Scientist: Which surface of the target, a bacterial CarD family transcriptional regulator, does our nanobody cover?

The target sequence is: MYMFGIGDLAVYPGYGVGKIVDIETKEICGSMTEFLAIELIENGSKLFVPKAAAKSKGLRPIIGEDEVENILTVLQTERTAKEKKLDTQTWNRRHREYMEKIKTGSVIEIAQVMRDLYILQGEKELSSGEKNMLDQAKGLLVREVSIATNTDESEVEEEIRSVFISPSAEMPEAQI

The starting nanobody is: EVQLVESGGGLVQAGGSLRLSCVASGITSSTKKMAWYRQPPGNERDWVATIGKLTTRYADSVKGRFTVSRDNAKNTLYLQMNSLEPEDTATYYCWDSDTKIWGQGTLVTVSS

Here is the predicted structure of the unmutated complex.
Amino acid sequence: MYMFGIGDLAVYPGYGVGKIVDIETKEICGSMTEFLAIELIENGSKLFVPKAAAKSKGLRPIIGEDEVENILTVLQTERTAKEKKLDTQTWNRRHREYMEKIKTGSVIEIAQVMRDLYILQGEKELSSGEKNMLDQAKGLLVREVSIATNTDESEVEEEIRSVFISPSAEMPEAQI
Amino acid sequence: EVQLVESGGGLVQAGGSLRLSCVASGITSSTKKMAWYRQPPGNERDWVATIGKLTTRYADSVKGRFTVSRDNAKNTLYLQMNSLEPEDTATYYCWDSDTKIWGQGTLVTVSS
Repeated sequence: MYMFGIGDLAVYPGYGVGKIVDIETKEICGSMTEFLAIELIENGSKLFVPKAAAKSKGLRPIIGEDEVENILTVLQTERTAKEKKLDTQTWNRRHREYMEKIKTGSVIEIAQVMRDLYILQGEKELSSGEKNMLDQAKGLLVREVSIATNTDESEVEEEIRSVFISPSAEMPEAQI
Repeated sequence: EVQLVESGGGLVQAGGSLRLSCVASGITSSTKKMAWYRQPPGNERDWVATIGKLTTRYADSVKGRFTVSRDNAKNTLYLQMNSLEPEDTATYYCWDSDTKIWGQGTLVTVSS
């Protein structure tokens, strides 16, 4: 059972990493209800979540090393035929599927969205909708992995991106 | 100044193993990404393996036979090479992403 206190980091599905900045007790319909005040790291926005509903809403702690390894495994694993088939669908269908995965708060499902879009980026220039979706998935996943591994976001992003570049592109550029 | 010095190369029979080391001197902090490359006689330098803070990656030709690792306390990069084949014959170089410096290389010769 998760125990969240002031100063703790937590992940709220679809919104990303936030910090518990306050715990407030308020009267709602004659009952005293505790709320977690969560300040999102990305933009400083505050969310208020009833403490009793936190688990059912999917609020969770930062992932551990085992889950980071699972994410990296997913990114490096060849997609199934079913997964590849989504690439041929319309953007409206793909957008809906990707948004559903992001809303779960599952780091594995977010990684699958990133994998799809990084693979596609290697094949063509992404549309503006595809770029926005990749940026959204990156913002959620890279930030959490960065915190979980104490690694700069730019380093995390570069290591993830390098999974999808060709071996010939691994050669260092010539000196200036 | 920063230097990378490879060692551990030599002559080995096919099916054998070697462990290469690359010692980095003059570095004051952990290196983000290091890599092994090789240059077969008369050919261009090819990528072999990369180790970053999060991932390791291998060229298809060495997957399952080679393992890259490092010891940050000793500033040393390793390449364990197993099941060596004559086509693995090359000069092996290490490379550091922070300094963009190459080592001087260590020769590996695999005889049939």

Colleague: Mainly an acidic helix near the C-terminus and the tail beyond it. Numbering each chain sequentially, the binder's CDR2 lies against target E159, while its framework and CDR3 meet the tail around P172. Every structure and binding outcome here comes from computation, not measurement.

Scientist: In the first trial, if we make G52M and R57Q in the binder, do we lose affinity?

Colleague: No, predicted affinity holds about level. M52 packs against target E159 and S162, but Q57 gives up arginine's salt bridge to E170 and hydrogen bond to the S162 backbone. These effects may cancel. The starting design remains the current lead.

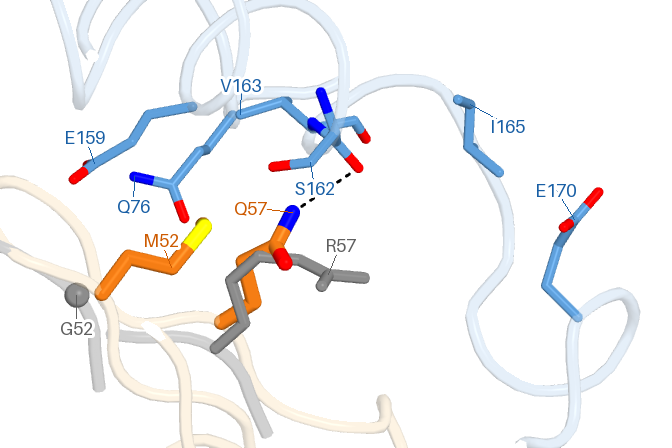
G52M and R57Q near target E159, S162 and E170, with old side chains gray, new ones orange and target residues blue. Here and below, any dashes link polar atoms that lie close in one sampled model; the discussion ignores those that don't recur across predictions.

Scientist: How does T31S with L54F fare against the current lead?

Colleague: Worse, in the prediction. Position 31, in CDR1, makes no lasting contact either way. F54 adds target L72 and T151 to leucine's partners, while binder R45 loses target M171. The contacts don't clearly explain the decline.

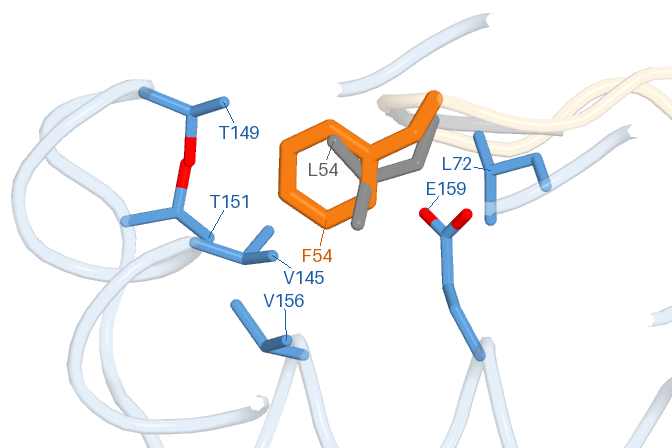
L54F among target L72, T149, T151, V156 and E159.

Scientist: Does G52M with W95L weaken or strengthen the grip?

Colleague: It strengthens the modelled grip, and this becomes the current lead. M52 packs on target E159, which glycine only grazes, and the smaller L95 in CDR3 still rests on P172. Binder K53 also gains a hydrogen bond to target T151. Neither mutation can take the credit alone.

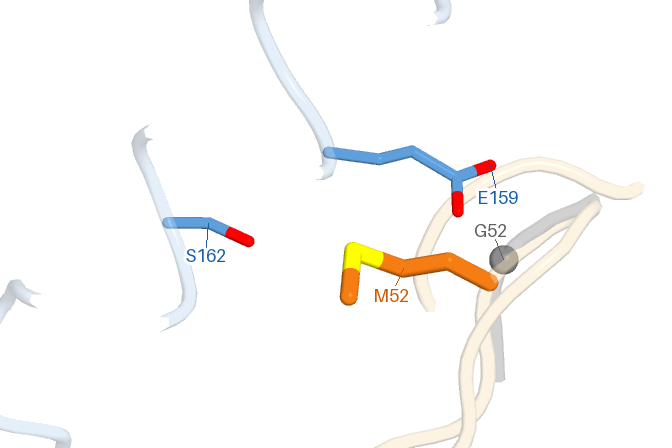
G52M beside target E159 and S162.

Scientist: Is complex formation favoured or disfavoured by K53L with L54T?

Colleague: Strongly disfavoured in the prediction, with no reliable binding arrangement. Leucine cannot make lysine's hydrogen bond to target T151, and threonine offers less nonpolar surface to T149 and E159. Either loss could matter.

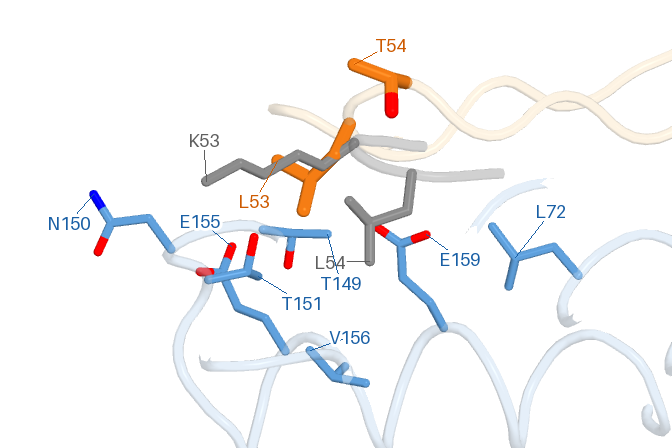
K53L and L54T laid onto the earlier design's pose, near target T149, T151 and E159.

Scientist: Do we lose affinity with T55N and I101S?

Colleague: No, computed affinity is about the same, so the current lead stays. N55 in CDR2 reaches target L72 and hydrogen-bonds to Q76, but drops threonine's side-chain bond to E159, perhaps an even trade. Position 101, in CDR3, loses only a glancing touch on Q175.

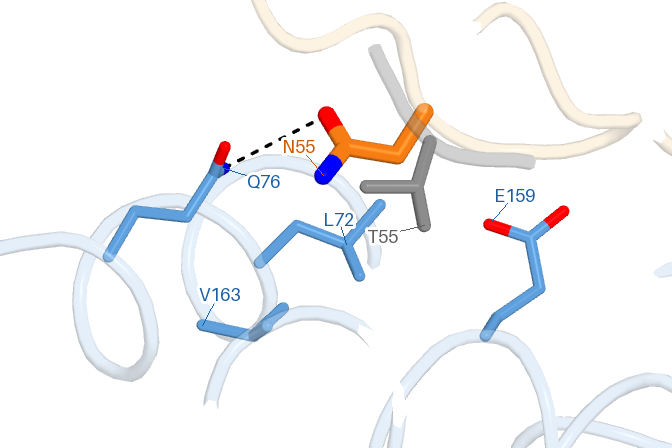
T55N near target L72, Q76 and E159.

Scientist: How does M52H with K100Q compare?

Colleague: It is predicted to fare far worse, without a dependable placement. In the current lead, M52 lies against target E159, and K100 in CDR3 against P172. A rigid ring may fit less well than flexible methionine, though losing a positive charge near this acidic surface could also hurt.

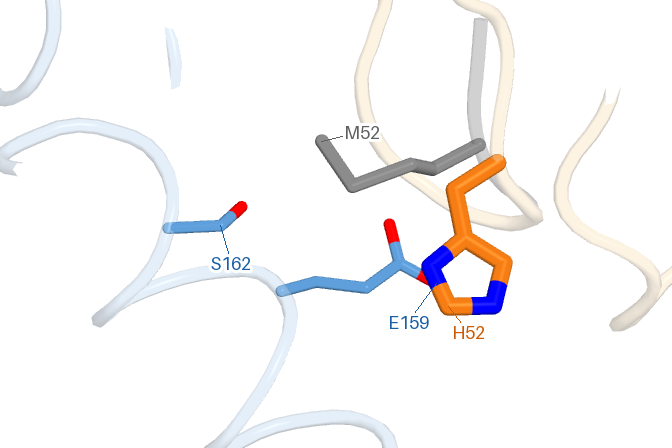
M52H beside target E159 and S162.

Scientist: What do L54T and L95R do to the grip?

Colleague: They greatly weaken the predicted grip, leaving the binding geometry uncertain. Both leucines provide nonpolar packing, L54 on target T149 and E159, and L95 on P172. A short polar side chain and a charged one plausibly make poor substitutes.

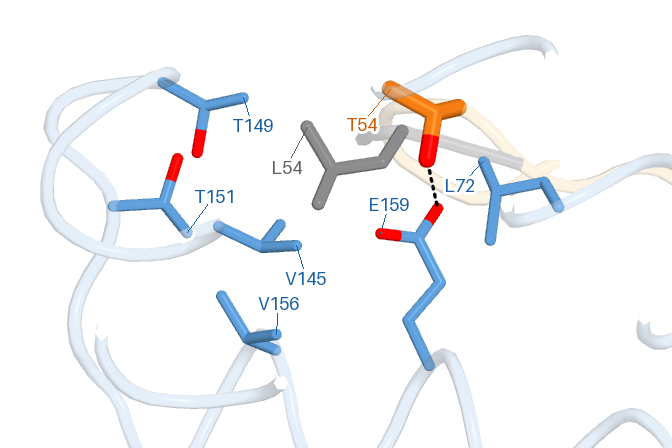
L54T near target T149, V156 and E159.

Scientist: Do T55Q and I101T favour or disfavour the complex?

Colleague: They favour it in the model, and both go into the current lead. Q55 packs on target L72 and hydrogen-bonds to Q76 and to E159's side chain and backbone. Its extra length over asparagine may let it span both helices. T101 still only brushes Q175, though its share isn't isolated. Binder K33 also gains a salt bridge to target E158.

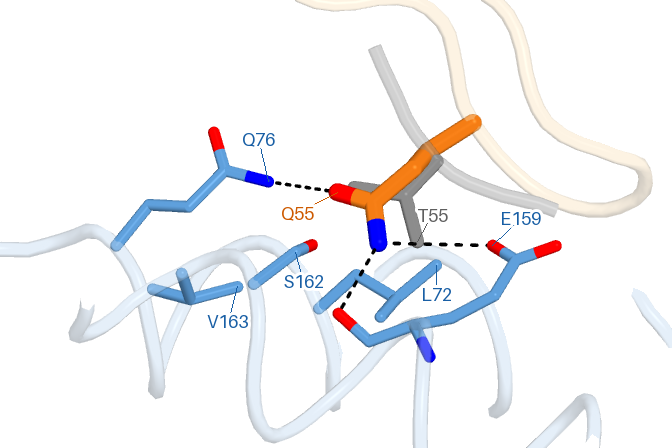
T55Q among target L72, Q76 and E159.

Scientist: If we make L54S and L95V, does affinity fall?

Colleague: Yes, predicted affinity falls sharply, and no convincing complex emerges. Both side chains shrink, which probably leaves gaps where the leucines meet target T149, E159 and P172.

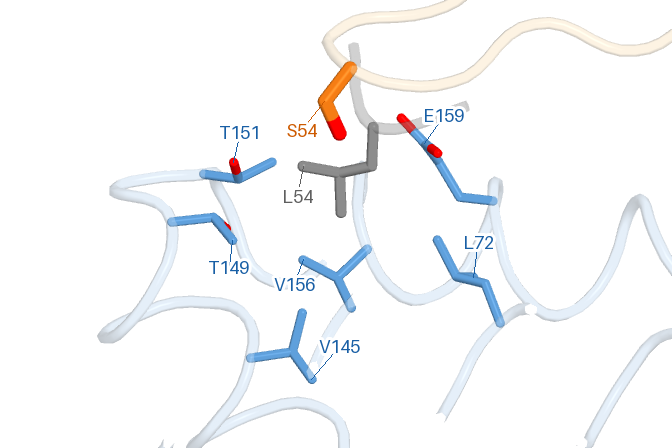
L54S laid onto the earlier design's pose, near target T149, V156 and E159.

Scientist: How does the variant with K32S and L95Y fare?

Colleague: Worse, by the computation. K32 in CDR1 forms salt bridges with target D152 and E155, whereas serine is uncharged and scarcely reaches E155. Y95 still packs on P172, so the lost charge pairing is the likelier cause, although binder K100 also loses P172.

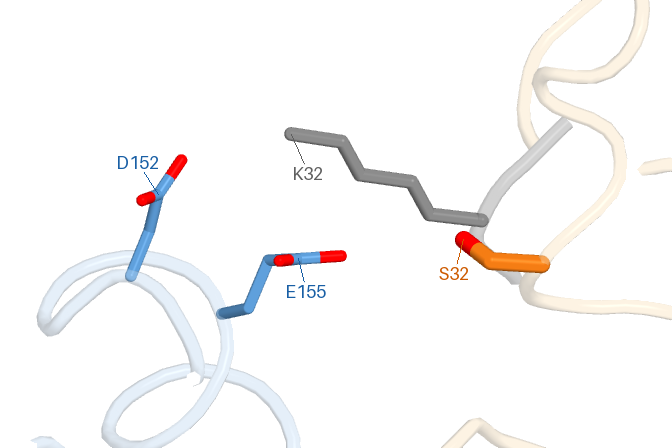
K32S near target D152 and E155.

Scientist: Is the grip weaker or stronger with M52Q and R57S?

Colleague: Weaker, as modelled. Q52 keeps the packing on target E159 and hydrogen-bonds to S162, but S57 seems too short to replace arginine's bond to the S162 backbone. Binder K32 and K33 also lose their salt bridges to target E155 and E158.

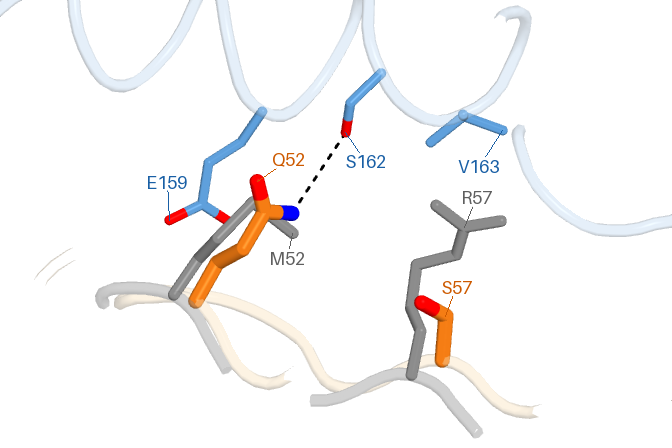
M52Q and R57S near target E159, S162 and V163.

Scientist: Is complex formation helped or hindered by K53T with K100I?

Colleague: Severely hindered, the prediction says, with no trustworthy pose. K53 hydrogen-bonds to target T151 and the N150 backbone, probably beyond threonine's reach. K100I also alters a contact with P172, and each mutation removes a positive charge facing an acidic target.

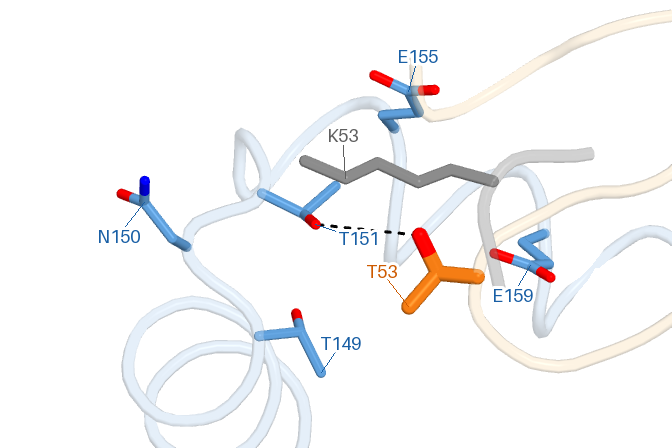
K53T near target N150, T151 and E159.

Scientist: Do R57E and T101P cost us affinity?

Colleague: Yes, the expected loss is large. E57 loses the bond to the target's S162 backbone and brings negative charge toward an acidic region, while binder K32 loses target E155. P101 skims Q175 as threonine does, but could distort CDR3.

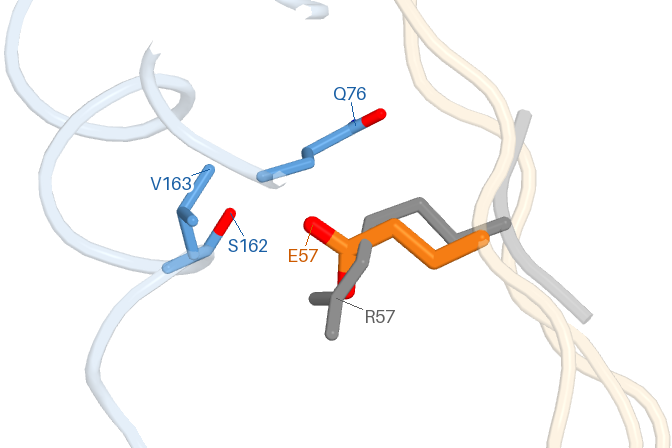
R57E near target Q76, S162 and V163.

Scientist: How does M52K with T101N do against the current lead?

Colleague: Far worse in the model, which finds no credible placement. Lysine might seem suited to target E159, but M52 packs against that residue and S162, and burying a charge there may be costly. T101 is peripheral, though its mutation can't be ruled out.

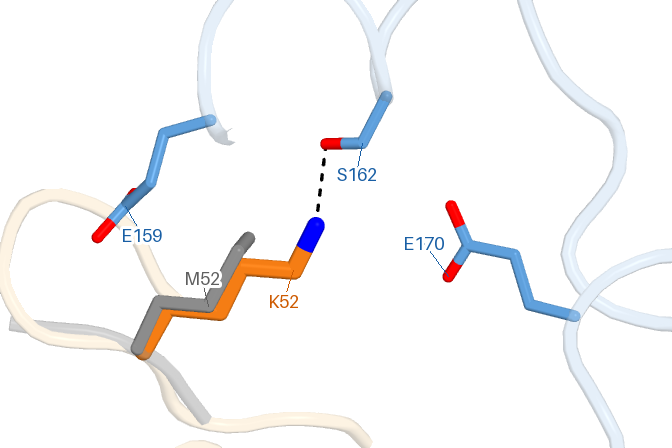
M52K near target E159, S162 and E170.

Scientist: Do K53L and Q55H tighten or loosen the grip?

Colleague: They loosen the predicted grip greatly, and the pose is unresolved. L53 cannot hydrogen-bond through its side chain to target N150 or T151, and histidine may not reproduce glutamine's links to Q76 and E159.

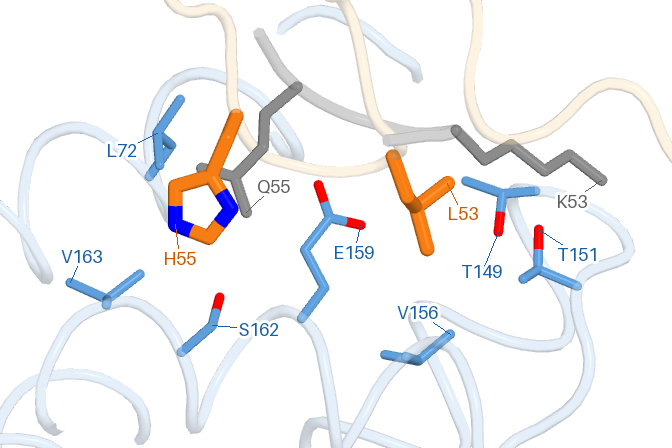
K53L and Q55H near target L72, T151 and E159.

Scientist: Is the complex favoured or disfavoured by L54F with R57Q?

Colleague: Favoured, as computed, making this the current lead. F54 extends leucine's packing on target T149 and E159 to V68 and T151. Q57 keeps the bond to the S162 backbone, and binder K33 gains one to S162. Neither mutation brings a gain in its earlier pairing, so the benefit seems to depend on the surrounding residues.

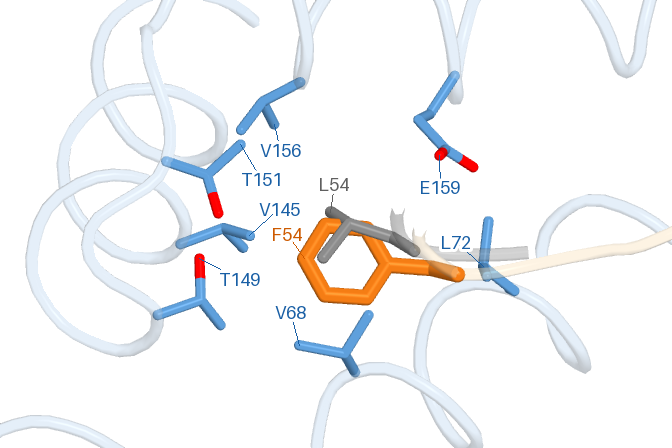
L54F among target V68, T149, T151 and E159.

Scientist: If we make K33S and Q57L, do we lose affinity?

Colleague: Yes, a great deal in the prediction, and the binder has no well-defined position. Serine cannot replace the salt bridge from K33, in CDR1, to target E158, and leucine's side chain cannot bond to the S162 backbone. Those losses probably outweigh any relief from K33's proximity to the target's positive R161.

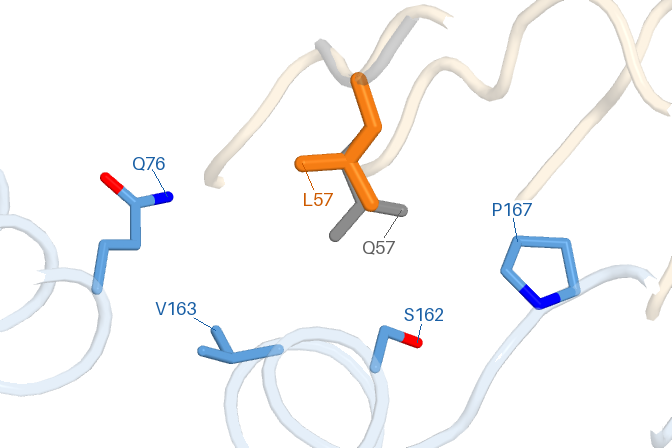
Q57L laid onto the earlier design's pose, near target Q76, S162 and V163.

Scientist: How does F54L with Q55P fare?

Colleague: Far worse, with a shifted pose in the model. P55 packs on target V68, E69 and L72 but loses glutamine's hydrogen bonds to Q76 and E159, and binder K32 loses D152 and E155. Since earlier leads accommodate L54, proline is the stronger suspect.

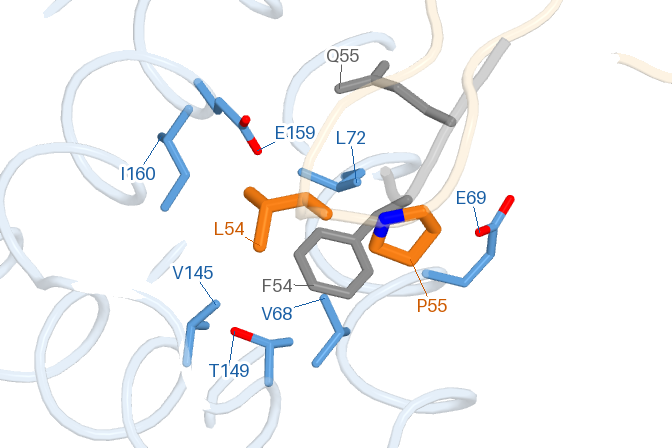
F54L and Q55P near target V68, E69, L72 and E159.

Scientist: Which design comes out best overall?

Colleague: The one carrying G52M, L54F, T55Q, R57Q, W95L and I101T. It is predicted to bind far better than the start, with a confidently modelled interface.

Its sequence is: EVQLVESGGGLVQAGGSLRLSCVASGITSSTKKMAWYRQPPGNERDWVATIMKFQTQYADSVKGRFTVSRDNAKNTLYLQMNSLEPEDTATYYCLDSDTKTWGQGTLVTVSS

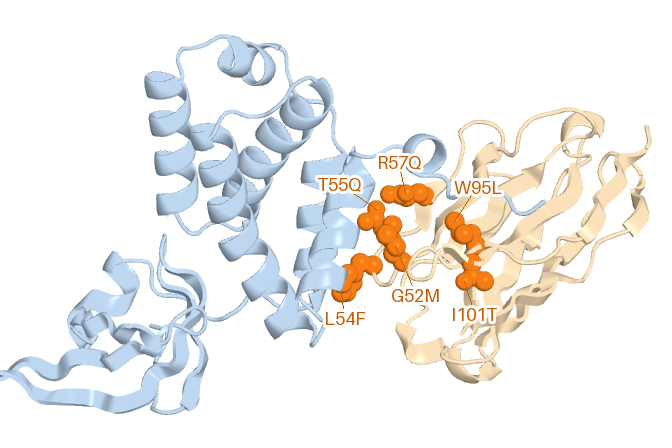
The whole final complex, with the target pale blue, the binder pale orange and side chains that differ from the start as orange spheres.

Scientist: What does this target want from a binder?

Colleague: The predictions favour a CDR2 fitted around target E159. That means methionine at binder position 52, a large hydrophobic residue at 54, glutamine at 55 linking Q76 and E159, and glutamine or arginine at 57 bonding to the S162 backbone. They also favour lysines at 32, 33 and 53, facing target D152 and E155, E158, and T151 respectively. Binder L95 and K100, with framework Y37, R45, W47 and W102, hold the tail from P167 to A174.

They argue against removing those lysines, or placing small polar residues at 54, histidine or lysine at 52, proline at 55 or negative charge at 57. Because the mutations come in pairs, each of these preferences remains an inference.